# Side-chain swaps in a minibinder against an Hsp90 ATPase activator homologue

The target is the Activator of Hsp90 ATPase homologue 1/2-like C-terminal domain-containing protein from Actinomycetes.

Target sequence: MSTDQQPGHLDASSPDDTLDDTPAADAVVREVVVACSVDHAFEVFTAGIDRWWIRRHHLLDGELAEIGIEPEVDGRVWERSQSGAECTFGRVLAWQPPTVFAFSWQIGPDWAPPAPDAPGSRVSVRFTAVPGGTRVRLVHDQLAAHGEGWDTLYGAVGADGGWAALLRQFAATC

Starting binder: RRPSAYYYMRLAAKIMKEAKKLGMSFREYMALLIRAGRLSPEEAEFIAYFFFSEEEREYFLREAR

The two are predicted to dock like this:
């Protein structure tokens, strides 16, 4: 069956194992299918993030000038205001073009620019070829890392205006 | 000058915490605050747009007027 090649180290799991995709109960999961290649979807999601990120979604005072991702593990996920101020709100956790991108989300329930050592939850994005295009699946988990109030953050990023709205903008840009 | 979405997320987080403390759903407590006039029309509109379906948004926006 599907667990034959990845005996999960003393764990071995399910029919497919072993990259276990079952999201935790407190995860937000959103998915779109876009009519473009895996390589293109990855590039639009990452290098092209500023083209689709909703402009009202920003931490710094003033208008959002740019949002960006440094394309490497430990790279910054950052925003810059039109005043020139910048903040980092995440770090790249996985960079495996064109199929996997993951980053920490350091924005806590206070929705303020995070301290450099603020705890981070995890946003994982997987790009999989399917007939007619690419399935892009986003999982935001480990939200309890933010401590008190994490459930309000879960509610916000899981709301219609959270990742669902952002992924619709991403899909429209592909 | 319009506040960022994250200003409204801070407000929504406060509402969610209070709802939980009162044993109410976010939706129920939000409706109570709108009916009591304790959210401005702009606050009610943004939070409803962000958190609720189109049908629910129409309901809450009418309650805010």
């Amino acid at each position: 069956m599907s667990t034959d090649q990845q005996p999960g180290h003393l764990d071995a799991s399910s029919p497919d194992d072993t990259l276990d995709d079952t999201p935790a109960a407190d995860a937000v999961v959103r998915e779109v299918v876009v009519a473009c290649s895996v390589d293109h979807a990855f590039e639009v999601f990452t290098a092209g993030i500023d083209r689709w990120w909703i402009r009202r979604h920003h931490l710094l005072d003033g208008e959002l000038a740019e949002i960006g991702i440094e394309p490497e593990v430990d790279g910054r996920v950052w925003e810059r205001s039109q005043s020139g101020a910048e903040c980092t709100f995440g770090r790249v956790l996985a960079w495996q073009p064109p199929t996997v991108f993951a980053f920490s989300w350091q924005i806590g329930p206070d929705w303020a620019p995070p301290a450099p050592d603020a705890p981070g939850s995890r946003v994982s994005v997987r790009f999989t070829a399917v007939p007619g295009g690419t399935r892009v699946r986003l999982v935001h988990d480990q939200l309890a890392a933010h401590g008190e109030g994490w459930d309000t953050l879960y509610g916000a990023v899981g709301a219609d205006g959270g990742w669902a709205a952002l992924l619709r903008q991403f899909a429209a840009t592909c | 000058r319009r506040p960022s979405a994250y200003y409204y997320m801070r407000l929504a987080a406060k509402i969610m915490k209070e709802a939980k403390k009162l044993g109410m759903s976010f939706r129920e407590y939000m409706a109570l605050l709108i009916r009591a006039g304790r959210l401005s029309p702009e606050e009610a509109e943004f939070i409803a747009y962000f958190f609720f379906s189109e049908e629910e948004r129409e309901y809450f926006l009418r309650e805010a007027r």

All structures and binding effects here are computed, and none has been measured.

## A13P

The A13P form of the binder is predicted to grip the target less tightly than the starting design. Binder A13, in helix 1, rests against target T152. The variant cannot be placed reliably on the target, but proline lacks a backbone NH and plausibly disturbs the helix. The starting design remains the current lead.

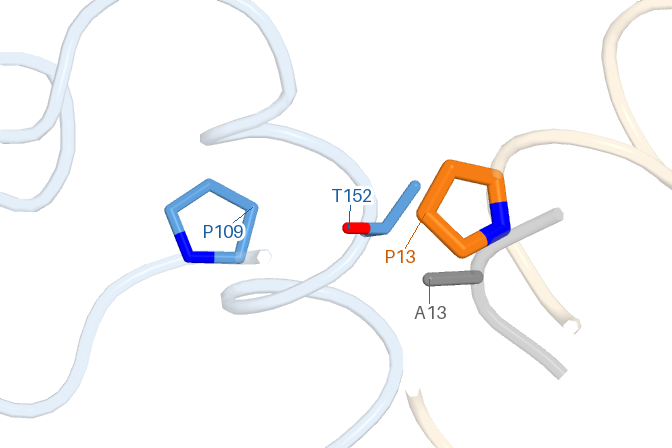
Binder swap A13P near target P109 and T152, with the old side chain gray, the new one orange and target residues blue. These views use one predicted model apiece and draw its polar contacts as dashes; the discussion ignores those that don't recur across predictions.

## R10K, M16I, K20I and F51H

With R10K, M16I, K20I and F51H, predicted binding weakens sharply. In the current lead, binder R10 meets target D110 and W111, M16 touches target T152, K20 forms a salt bridge with target D151, and F51 covers target A156 and A159. No dependable complex emerges, and no single swap can be blamed. All four are dropped.

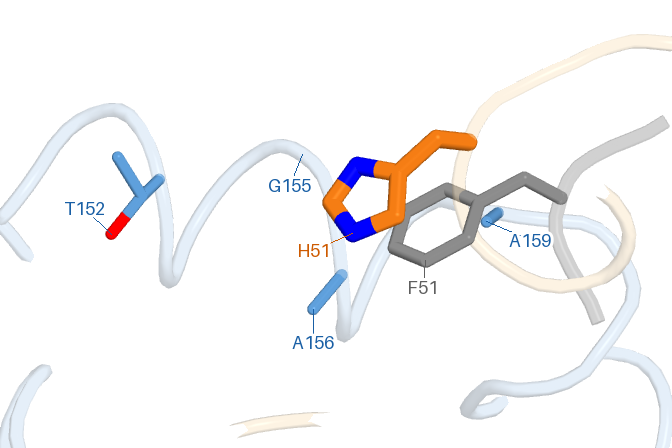
Binder swap F51H beside target T152, G155, A156 and A159.

## R2E and A13H

Given R2E and A13H, computed binding drops. Binder E2 turns a like-charge pairing with target R56 into a salt bridge, while H13 hydrogen-bonds to target T152 and the P109 backbone. However, the binder shifts: its F50 loses target A156 and a backbone hydrogen bond to target G161, and its F51 leaves target A159. These losses may outweigh the gains, and neither swap is kept.

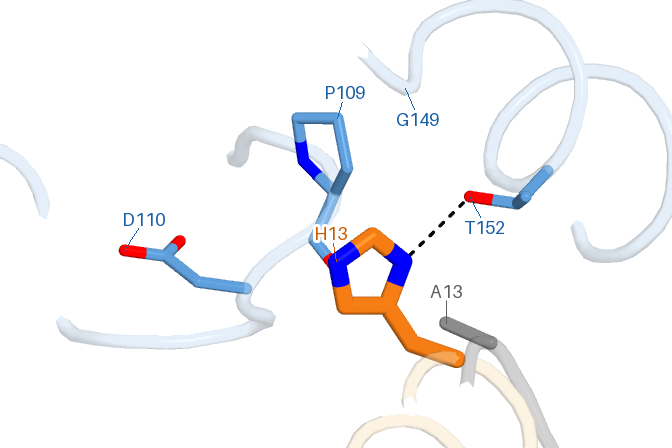
Binder swap A13H beside target P109, D110, G149 and T152.

## I34Y and F50Y

I34Y and F50Y on the binder: predicted binding is far up on the current lead. Binder Y50, in helix 3, preserves the ring's contacts with target A156, A159 and G161 and adds a hydrogen bond to the A156 backbone. Binder position 34 makes no lasting contact before or after, so the new hydroxyl at 50 is the likelier cause, though neither swap is tested alone. This variant becomes the current lead.

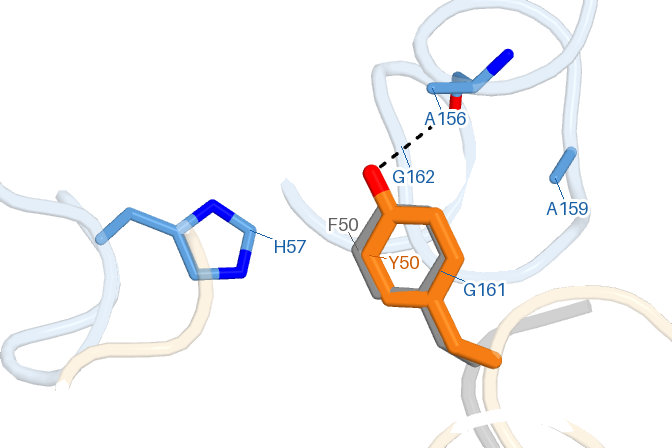
Binder swap F50Y among target H57, A156, A159, G161 and G162.

## F52S

The F52S variant is expected to bind much worse. Binder F52, in the loop after helix 3, only grazes target D160, yet serine leaves the binder without a reliable placement. So slight a contact does not explain the loss; perhaps the ring supports the binder's own fold. F52 stays.

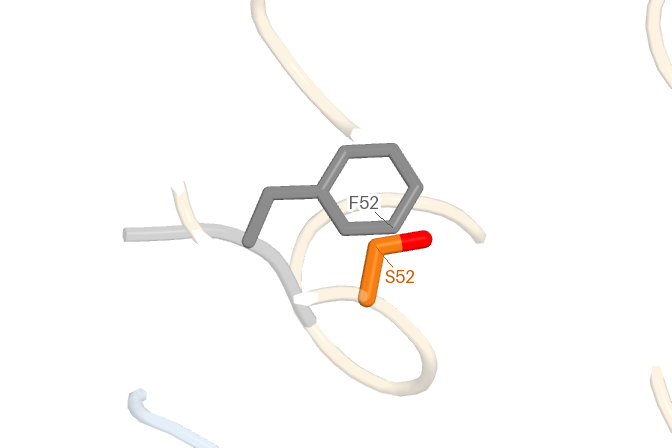
Binder swap F52S, with no target residue near enough to draw.

## K21R

The K21R form grips the target about as tightly in the prediction. Neither side chain at this helix 1 position engages the target steadily, and the positive charge is preserved. The current lead keeps K21.

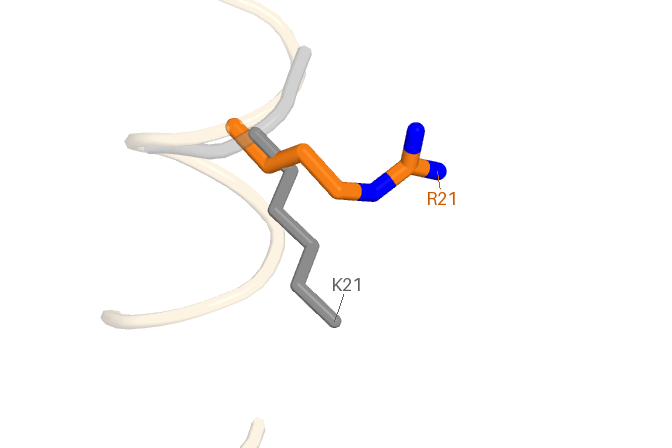
Binder swap K21R, with no target residue in drawing range.

## R2E, A13H, Y50W and F51Y

With R2E, A13H, Y50W and F51Y, modelled binding weakens greatly. Binder E2 again pairs with target R56, and H13 bonds to the target P109 backbone. But binder W50 lacks tyrosine's hydrogen bonds to target A156 and G161, neither new ring reaches target A159, and binder K20 loses its salt bridge to target D151. The bulkier rings may fit this surface poorly, although their effect is not isolated. The set is discarded.

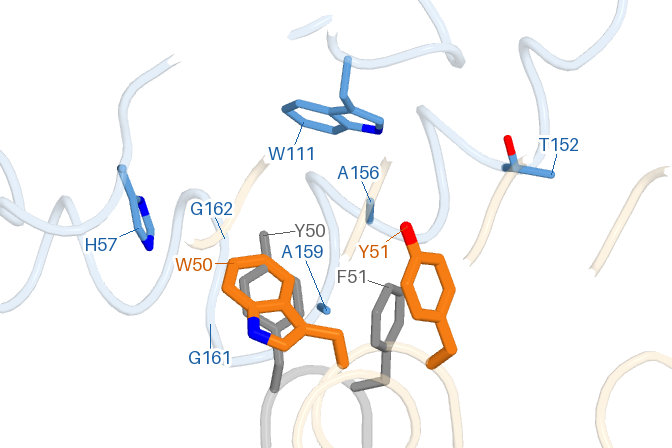
Binder swaps Y50W and F51Y near target A156, A159, G161 and G162.

## M9A

Given M9A, predicted binding drops steeply. Binder M9, in helix 1, lies against target W111. Alanine still touches that tryptophan, but a methyl group presumably buries much less of its broad ring. A contact can survive a swap and still lose much of its value. The swap is rejected.

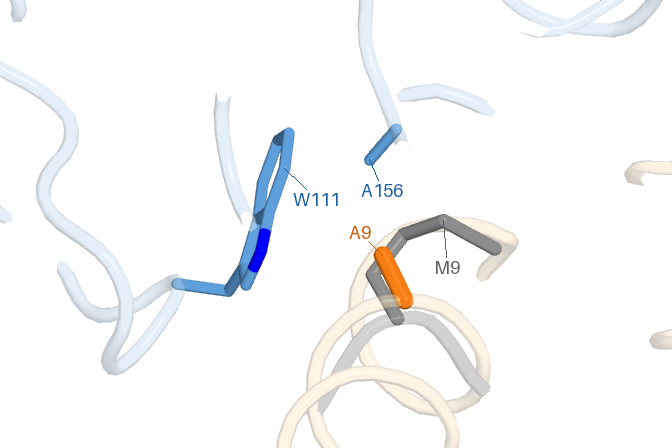
Binder swap M9A beside target W111 and A156.

## M9L

M9L on the binder: computed binding is up on the current lead. Leucine holds target W111 and, in this model, also reaches target A156. Nearby, binder R10 trades packing against target W111 for a hydrogen bond to the target D110 backbone. Leucine offers the hydrophobic bulk that alanine lacks and is less flexible than methionine, which may explain the gain. L9 is carried forward.

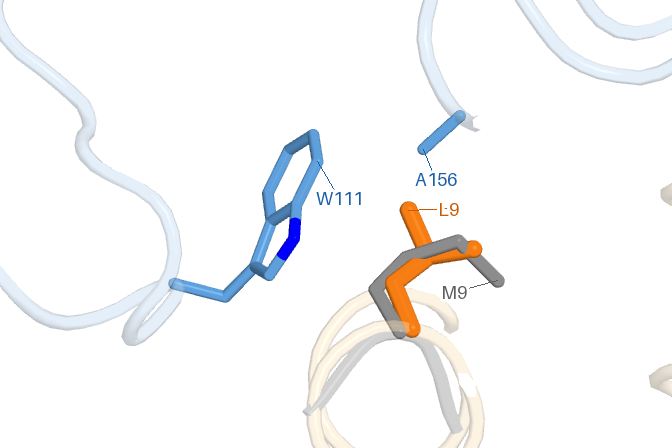
Binder swap M9L beside target W111 and A156.

## A13H

The A13H variant is predicted to bind worse. Histidine retains alanine's contact with target T152, adds a hydrogen bond to it and touches target P109. The contacts do not explain the decline, though taking a polar ring out of water can be costly. The current lead keeps A13.

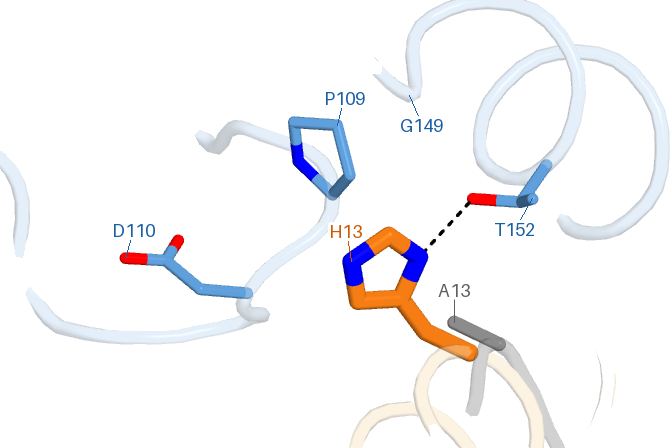
Binder swap A13H near target P109, D110, G149 and T152.

## Y50M

With Y50M, predicted binding weakens severely. Binder Y50 spreads over target A156, A159, G161 and G162, whereas methionine touches only G161 and loses the hydrogen bonds. Small target residues leave their backbone exposed, which seems to suit a flat ring with a polar tip. Y50 stays.

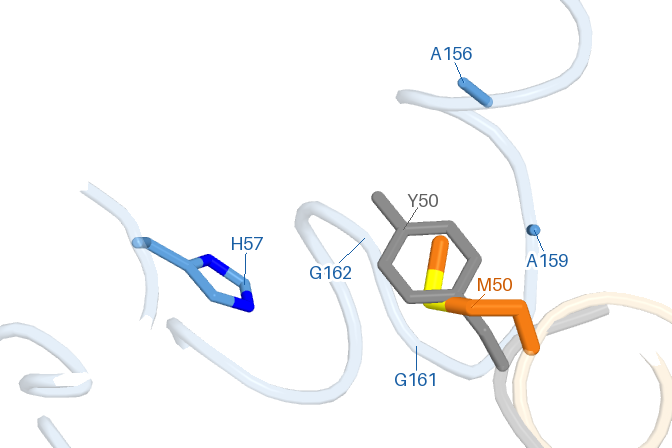
Binder swap Y50M among target H57, A156, A159, G161 and G162.

## Y6R

Given Y6R, modelled binding drops. Binder Y6, early in helix 1, nestles among target H57, H58, L59 and W111. Arginine gains a salt bridge to target D61 and hydrogen bonds to the L59 and W111 backbones, but leaves both histidines. Binder S4 and R10 also lose their bonds to target H58 and W111, respectively. The new polar contacts apparently cannot replace the ring's fit, and Y6 is retained.

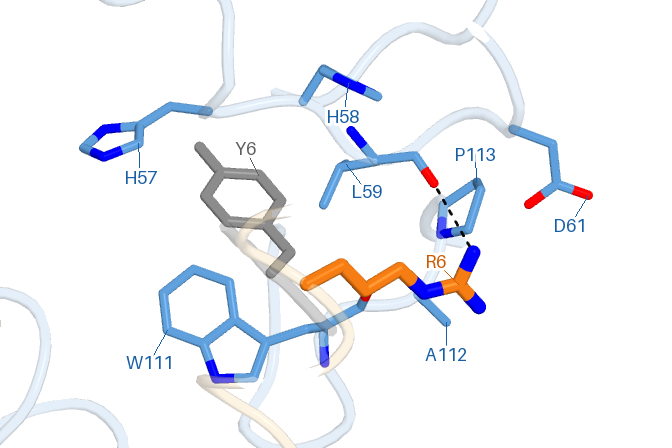
Binder swap Y6R near target H57, H58, L59, D61 and W111.

## K17E

K17E on the binder: predicted binding is about level with the current lead. Binder K17, in helix 1, only brushes target E148. Glutamate gains contact with target T152 but brings its negative charge near target D151, and the effects may cancel. The swap is not adopted.

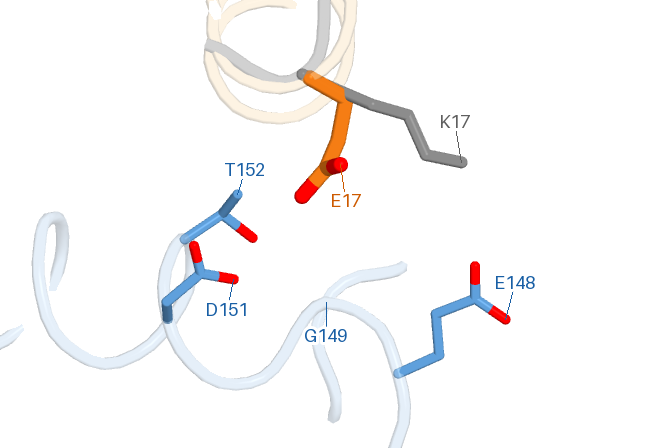
Binder swap K17E beside target E148, G149, D151 and T152.

## A13S

The A13S variant is expected to bind about equally well. Serine replaces alanine's packing against target T152 with hydrogen bonds to T152 and the target P109 backbone. These may merely repay the bonds its hydroxyl would make with water. The current lead is unchanged.

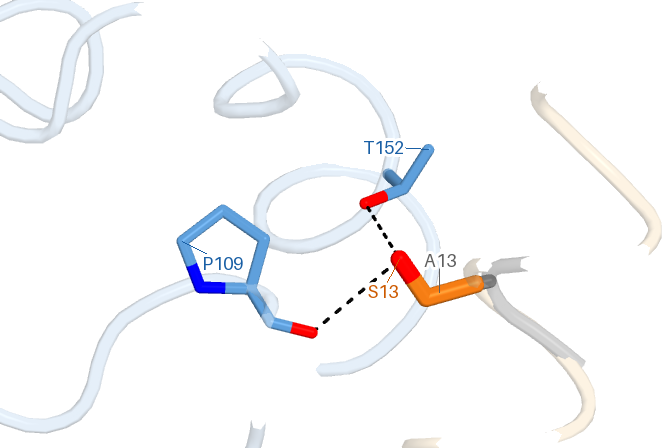
Binder swap A13S beside target P109 and T152.

## L11I, A13H, K17M and A36R

The form carrying L11I, A13H, K17M and A36R is predicted to grip the target more tightly. Binder M17 lies across target E148, G149 and T152, where lysine made only a glancing contact. Binder H13 again touches target P109 and hydrogen-bonds to target T152, while positions 11 and 36 make no steady contact before or after.

Since A13H alone is unfavorable, the uncharged methionine is a plausible source of the gain, perhaps together with histidine, but no variant isolates it. All four swaps enter the current lead.

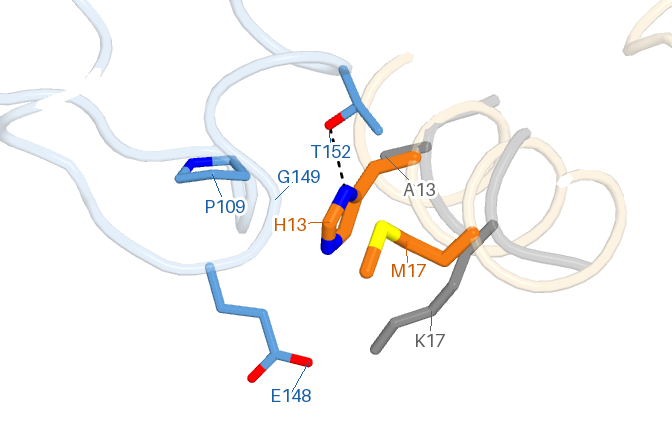
Binder swaps A13H and K17M beside target P109, E148, G149 and T152.

## S4E, A5Y, M16S and Y50I

With S4E, A5Y, M16S and Y50I, computed binding weakens greatly, and the binder shifts on the target. Binder E4 loses serine's hydrogen bond to the target H58 backbone, Y5 reaches target G161, and S16 exchanges packing for a hydrogen bond at target T152. Binder I50 merely skims target A159. Losing tyrosine's contacts echoes Y50M and probably contributes. None of these swaps is kept.

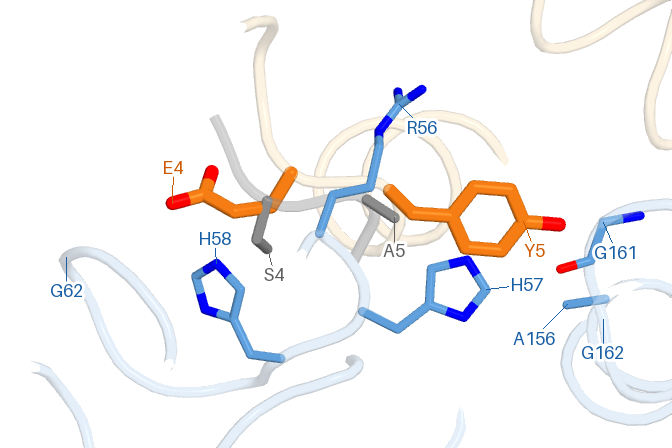
Binder swaps A5Y and S4E near target R56, H57, H58 and G161.

## Y6T and Y8E

Given Y6T and Y8E, predicted binding drops. Binder E8 forms a salt bridge with target R56, which Y8 scarcely reached. Binder T6 keeps target L59 and W111 but gives up H57 and H58. As with Y6R, a new charge pair seems not to compensate for a lost ring. Both tyrosines stay.

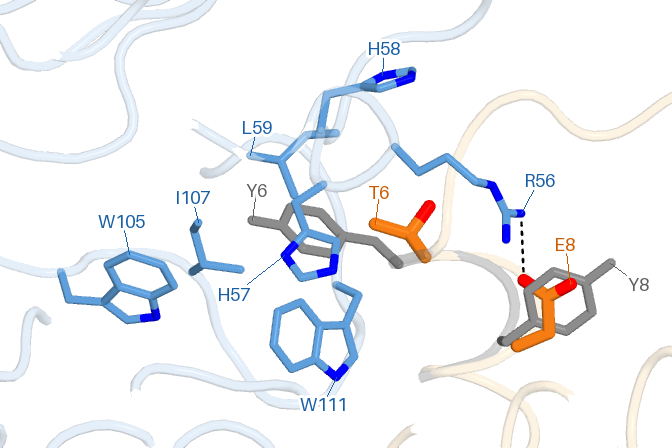
Binder swaps Y6T and Y8E near target R56, H57, H58, L59 and W111.

## L9V, F46Y, Y50D and F51Y

L9V, F46Y, Y50D and F51Y on the binder: predicted binding is far down on the current lead. The original residues cover target W111, R56 and the patch from A156 to G161. No trustworthy placement is found, so the new contacts are unknown. A short, charged aspartate in place of binder Y50 is one suspect among the four. The current lead stands.

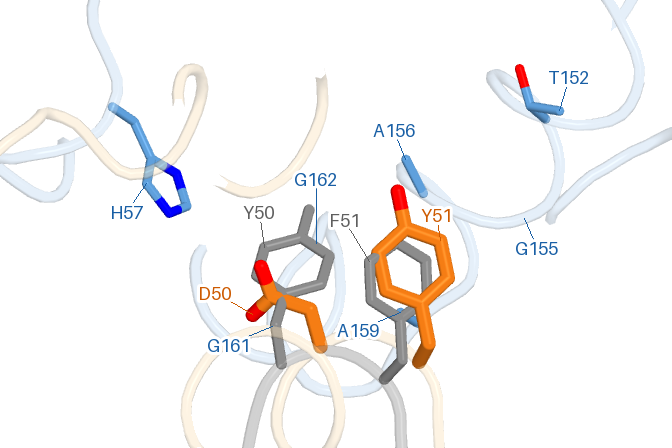
Binder swaps Y50D and F51Y near target G155, A156, A159 and G161.

## Y8F, L9F, R10M and F52E

The variant with Y8F, L9F, R10M and F52E is expected to bind much worse. Binder F8 still only grazes target R56, and F9 touches target W111 and A156. Binder M10 rests against target D110 and W111 but cannot donate arginine's hydrogen bonds to their backbones. Binder E52 has no steady contact, and Y50 loses its backbone bond to target G161. The missing bonds may matter, as may removing the F52 ring, given the F52S result. The set is dropped.

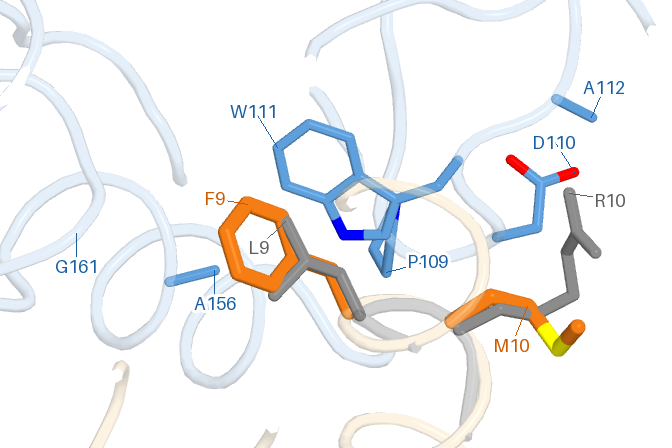
Binder swaps R10M and L9F near target D110, W111 and A156.

## The final design

The best design overall carries M9L, L11I, A13H, K17M, I34Y, A36R and F50Y. It is predicted to bind far better than the start, and its interface is modelled with confidence.

Final binder: RRPSAYYYLRIAHKIMMEAKKLGMSFREYMALLYRRGRLSPEEAEFIAYYFFSEEEREYFLREAR

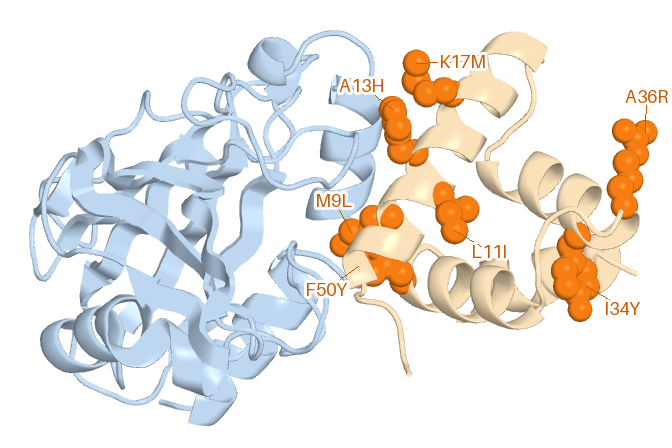
The final complex, with the target pale blue, the binder pale orange and side chains that differ from the start as orange spheres.

## What this target wants from a binder

On binder helix 3, the predictions favor tyrosine at position 50, lying over target A156, A159 and G161 and hydrogen-bonding to the backbone there. Binder F51 adjoins it, and F46 meets target R56.

On helix 1, they favor an aromatic Y6 against target H57, H58, L59 and W111, and a medium-sized hydrophobic L9 against target W111. The best design also uses R10 to bond to the target D110 and W111 backbones, M16 and M17 to pack around target T152, and K20 to pair with target D151, although their separate contributions are untested. Binder position 13 accepts alanine or serine, while histidine is favored only in the combination that includes M17.

The predictions argue against proline at binder position 13, alanine at 9, and removing the rings at 6, 50 or 52, even though F52 hardly meets the target. They also disfavor new salt bridges that come at the cost of existing packing and hydrogen bonds to the target backbone.